Interviewer: The target is uridine kinase from Catovirus: MNIVEAYIKFKNKLIIIISGISGSGKTELSKNISKLLDLKLINLNKYCRKDYNKTIKLQGNTEVINWDSDDVYDWDKFNKDVNDNYKNGVVLTGVSFPRDKINFTPDYHIQIKLSKQNLLKKRSEILDELEDNCSGTSENKIDKNLEYTLFNQVTYPYYLNLTNNSDITKFLNANEYINLSNDEYNEKLYDEAFDYLMKQISKAVYSQ

The starting minibinder is: GKSIKDMSPEERRAYVKEKAKNFYENFQREKAERFGGGKSSMEERREFYRAYFKELVPIIERLREILKDA

Designer: All structures and binding effects here are model predictions, so experiments might show something different.

Interviewer: Which binds more tightly, the binder's Y49N mutant or the starting design?

Designer: The starting design, by a wide predicted margin. Y49, on the binder's second helix, lies against target L36, Y190, D191 and F194 and hydrogen-bonds to D191. Asparagine is probably too short to fill that space.

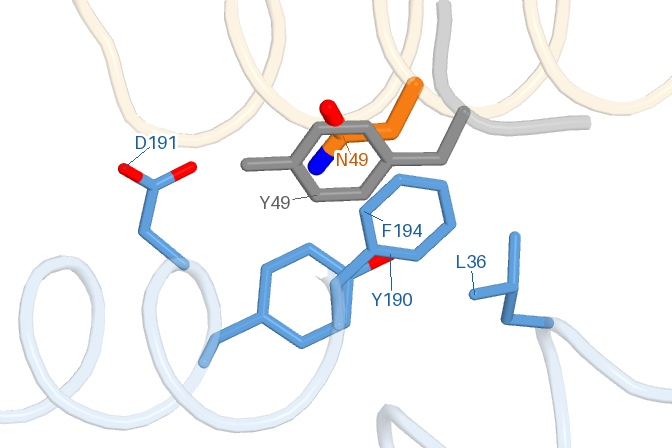
Y49N beside target L36, Y190, D191 and F194, with the old side chain gray, the new one orange and target residues blue. Only one of the repeated predictions is pictured each time, with dashes for its possible hydrogen bonds; the text follows the consensus of the predictions, so the two can differ.

Interviewer: Is the mutant with Y49L and V57T a stronger binder than the start?

Designer: No, it is predicted to be far weaker, with no reliable placement. Leucine lacks tyrosine's ring and hydroxyl, while threonine adds polarity further along the helix, where V57 meets target N2 and I3. Either could hurt.

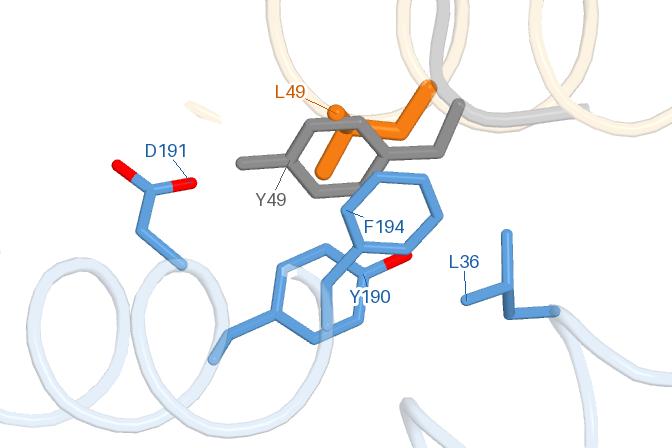
Y49L with target L36, Y190, D191 and F194.

Interviewer: Do Q28Y, M42N and R64V together damage the interface?

Designer: Yes, predicted binding suffers badly. First-helix Q28 hydrogen-bonds to target D195. On the second helix, M42 touches target N32, E187 and Y190, and R64 meets target F10 and Y206. The shorter replacements may lose that reach, but the three effects cannot be separated.

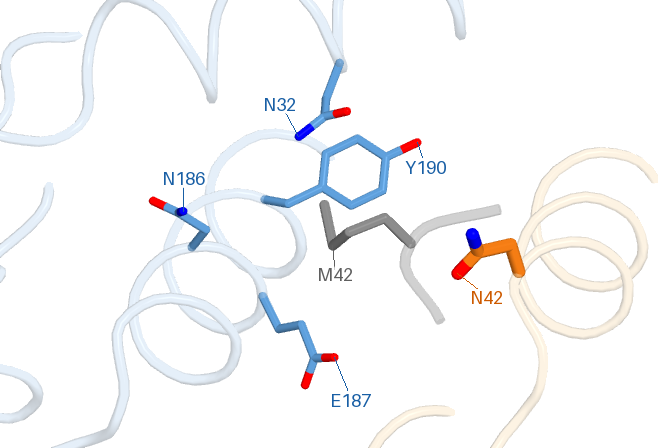
M42N laid onto the earlier design's pose, near target N32, E187 and Y190.

Interviewer: Following K54R, how does the binder compare with the start?

Designer: It is predicted to bind far worse. K54, on the second helix, only grazes target N2, and arginine keeps its charge. The contacts don't explain this loss.

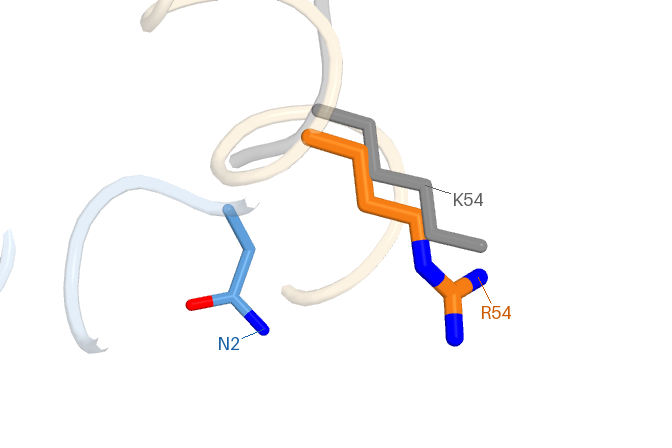
K54R beside target N2.

Interviewer: Compare the mutant carrying Y24F and R45L with the start: which binds more tightly?

Designer: The start, by far, in the predictions. First-helix Y24 rests on target M198 and K199 and loses only its hydroxyl. Second-helix R45 forms salt bridges with target E187 and D191, which leucine cannot, making it the likelier cause.

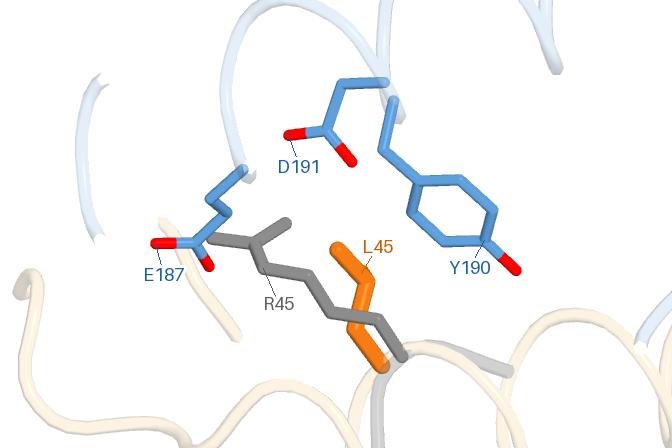
R45L with target E187, Y190 and D191.

Interviewer: Does R45Q alone make a stronger binder?

Designer: No, a far weaker one is predicted. Glutamine is polar but shorter and neutral, which suggests that the target's acidic E187 and D191 need arginine's charge, its reach, or both.

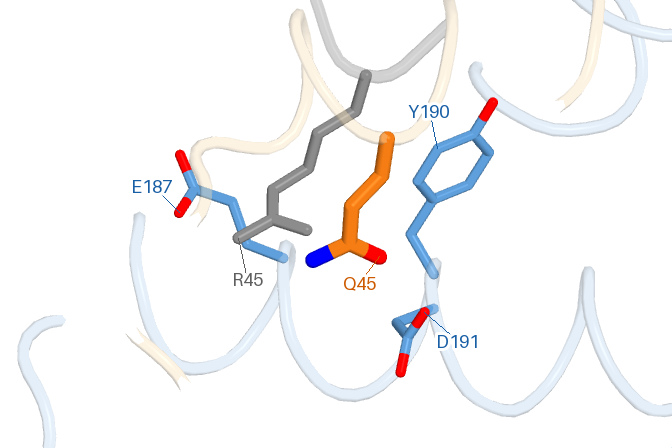
R45Q with target E187, Y190 and D191.

Interviewer: Can you tell me whether Y52H with R64Y harms the interface?

Designer: Yes, modelled binding falls sharply. On the second helix, Y52 touches target M198, and R64 lies against target F10 and Y206. The new rings may fit poorly, but without a dependable bound structure that remains a guess.

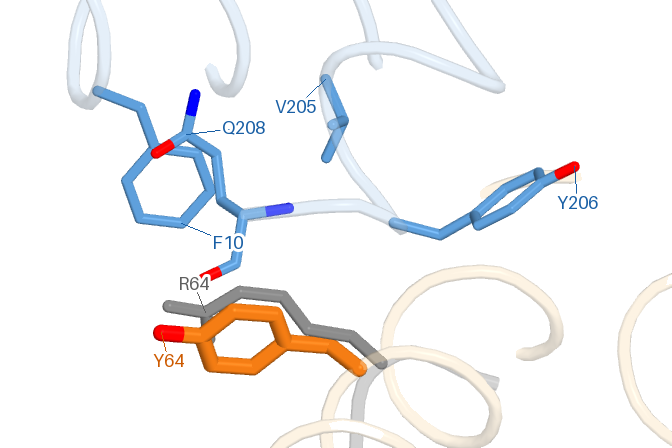
R64Y laid onto the earlier design's pose, near target F10, V205 and Y206.

Interviewer: After R13K, S41T and E61M, how does binding compare?

Designer: It is predicted to be far better, making this the best design so far. Positions 13, on the first helix, and 41, in a loop, make no lasting target contact before or after. Second-helix E61 only brushes target M1, whereas M61 settles against target F10. Covering that ring with a nonpolar chain plausibly helps, though no mutant isolates it. All three mutations carry forward.

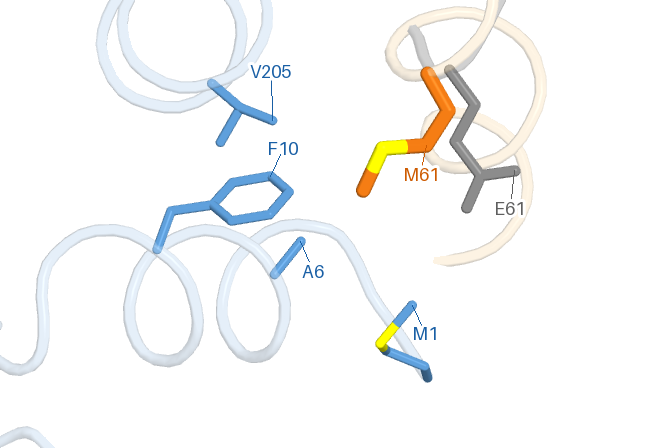
E61M with target M1, A6, F10 and V205.

Interviewer: Which binds more tightly, that design or its mutant with M42V, L63V and R64P?

Designer: The predictions strongly favor that design. These second-helix mutations shorten side chains that reach target E187, Y190, F10 and Y206. Proline also removes a backbone hydrogen-bond donor and may distort the helix.

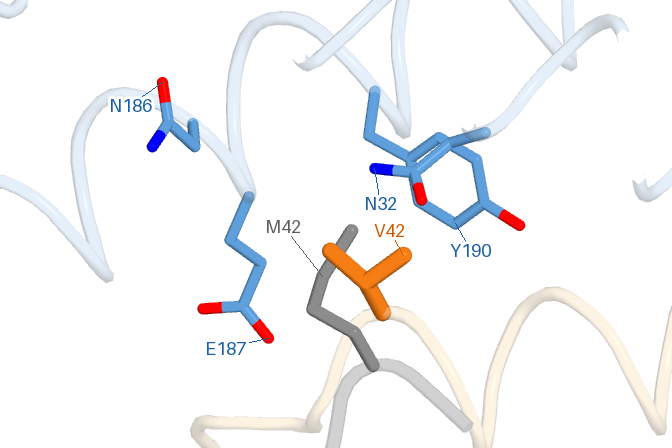
M42V near target N32, E187 and Y190.

Interviewer: Is the mutant with A20F and F27Y stronger than the best design so far?

Designer: Yes, it is predicted to be stronger, and both first-helix mutations are kept. A20 touches only target Y206, while the larger F20 also reaches K199, S202 and K203. Y27 keeps the ring contacts with target F194 and M198 and adds a hydrogen bond to D195. Either gain could contribute.

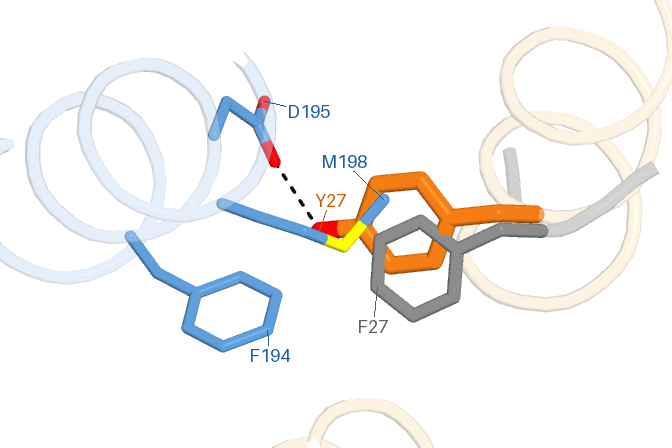
F27Y with target F194, D195 and M198.

Interviewer: Do R46H, Y49N and R64M damage the interface?

Designer: Yes, binding is expected to suffer greatly. All sit on the second helix. Replacing R46 might ease repulsion from target K35, but Y49N is already very costly alone and may outweigh any relief. R64M also alters the side chain facing target F10 and Y206.

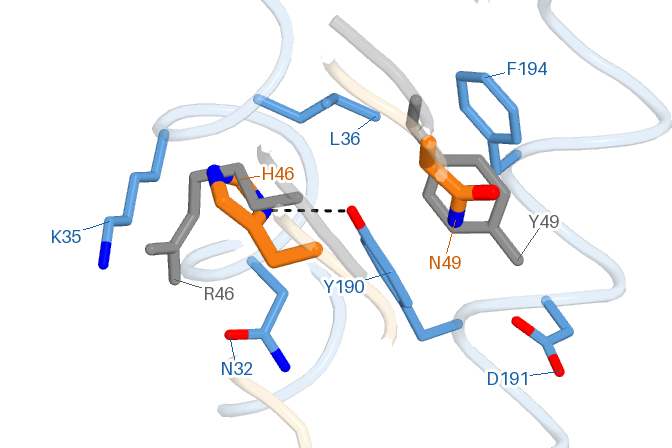
R46H and Y49N with target K35, L36, Y190, D191 and F194.

Interviewer: Following Y52I, how does the binder compare with the best design so far?

Designer: It binds better in the predictions, so I52 stays. By now, second-helix Y52 has no consistent target contact, whereas isoleucine meets target F194. A compact nonpolar chain seems to fit better there. Neighbors adjust too: binder F20 trades target K203 for M198, and the hydrogen bond to target D195 passes from binder Y27 to Y24.

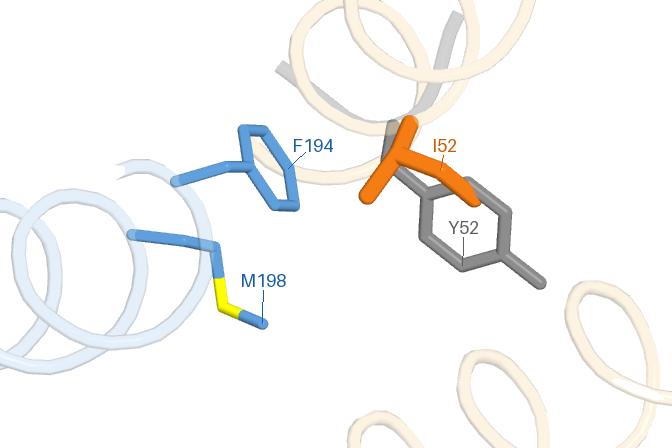
Y52I with target F194 and M198.

Interviewer: Compare the mutant carrying F53L and L67I with that design: which binds more tightly?

Designer: Neither; their predicted binding is about equal, and the mutations are not kept. On the second helix, L53 holds target I3, L36 and F194 but loses L37 and M198, and I67 only skims target Y206. Binder Y27 regains its bond to target D195, perhaps compensating.

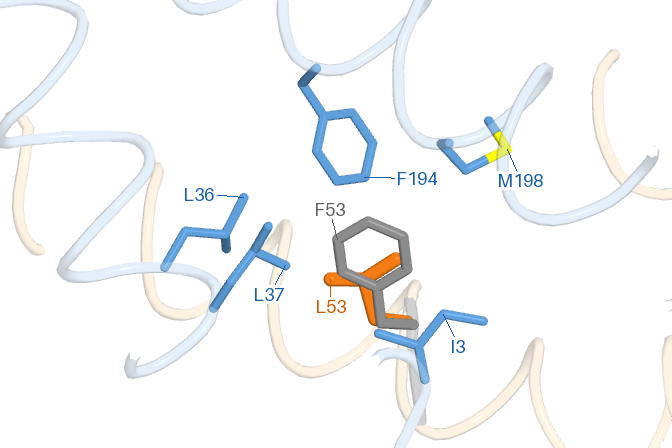
F53L with target I3, L36, L37, F194 and M198.

Interviewer: Do Y27H, R50N and L56M make a stronger binder?

Designer: No, a weaker one is predicted. H27 keeps the ring contacts and bonds to target D195, and second-helix M56 reaches target I3 as well as M198. But nearby N50 loses arginine's hydrogen bond to the target's K35 backbone, and binder Y24 and R64 lose hydrogen bonds too. Those losses may outweigh the gains.

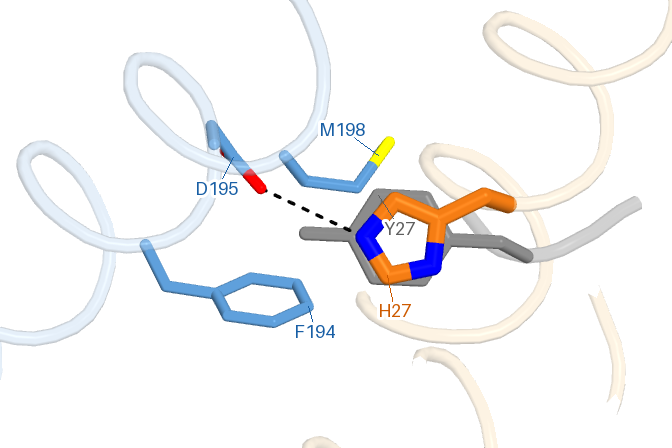
Y27H with target F194, D195 and M198.

Interviewer: Would Y24H with R46F harm the interface?

Designer: No, predicted binding holds, though the best design so far stays unchanged. H24 still bonds to target D195 and touches M198 and K199. F46 stays against target K35 and L36 without the like-charge pairing. Binder E43 gains a salt bridge to target K35 while binder R50 loses its bond there, so the effects may cancel.

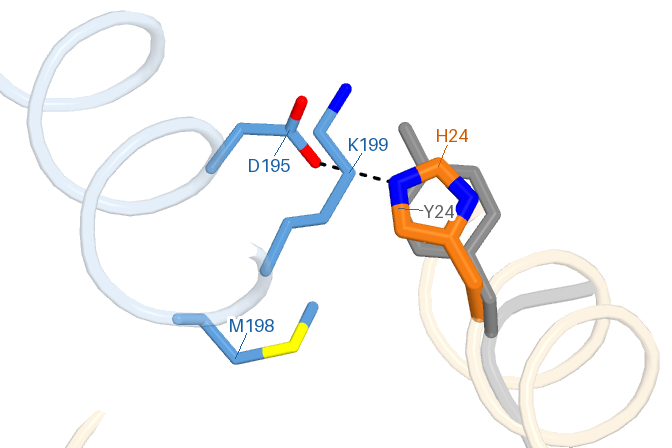
Y24H with target D195, M198 and K199.

Interviewer: And following Y24H with L56F, how does binding compare?

Designer: It is computed to be far worse. F56 touches target M198 as leucine does, but H24 now loses target D195 and M198, keeping only K199. The bulkier F56 may disturb the fit around M198, although neither mutation appears alone.

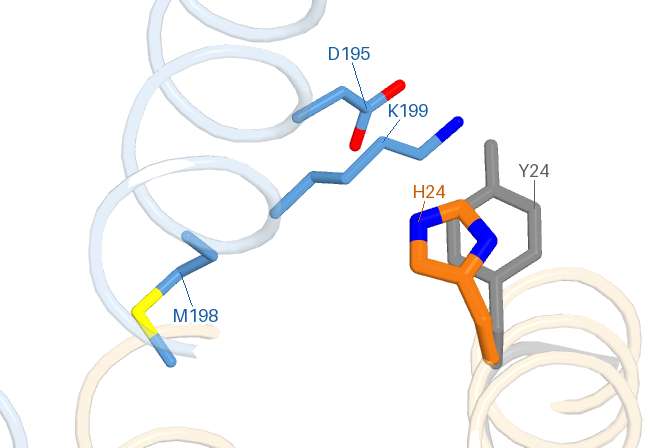
Y24H beside target D195, M198 and K199.

Interviewer: Which binds more tightly, the mutant with M42Q, I52L and R64F or the best design so far?

Designer: The best design so far, by a large predicted margin. Phenylalanine's side chain cannot reproduce R64's hydrogen bond to the target's V205 backbone. Glutamine adds polarity beside target Y190, and leucine changes the shape facing target F194. The mutant has no trustworthy placement, so the cause is uncertain.

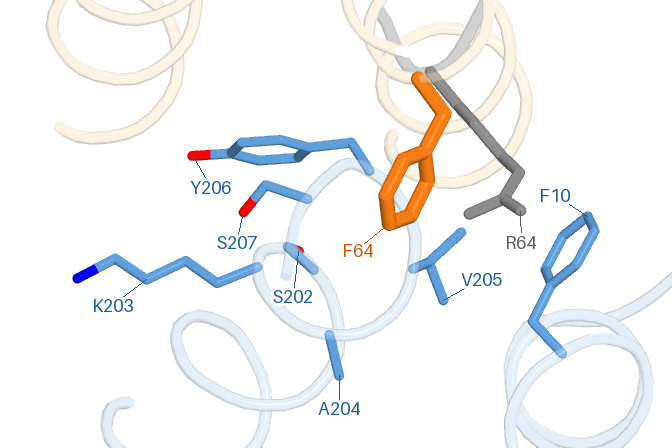
R64F laid onto the earlier design's pose, near target F10, V205 and Y206.

Interviewer: Which design is best overall?

Designer: The one carrying R13K, A20F, F27Y, S41T, Y52I and E61M, predicted to bind far better than the start: GKSIKDMSPEERKAYVKEKFKNFYENYQREKAERFGGGKSTMEERREFYRAIFKELVPIIMRLREILKDA

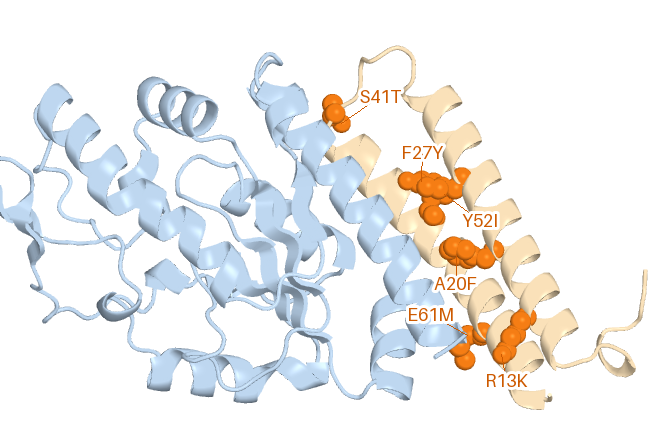
The final complex, with the target pale blue, the binder pale orange and side chains that differ from the start as orange spheres.

Interviewer: What does this target want from a binder?

Designer: The predictions favor nonpolar cover over the target's helical surface, with polar partners for its acidic residues. The clearest anchors are binder R45, paired with target E187 and D191, and binder Y49, lying on target Y190 and F194 while bonding to D191. Isoleucine at binder position 52 also suits target F194.

From combined mutations, they more tentatively favor binder F20 against target Y206, Y27 against target F194 and M198, and M61 against target F10. Leucine at binder position 53 and phenylalanine at 46 appear tolerated in their combinations.

They argue against neutralizing binder R45, shrinking Y49, or making even the conservative swap K54R. Extra bulk at 56 and replacements of M42 or R64 also look risky, though those appear only alongside other mutations.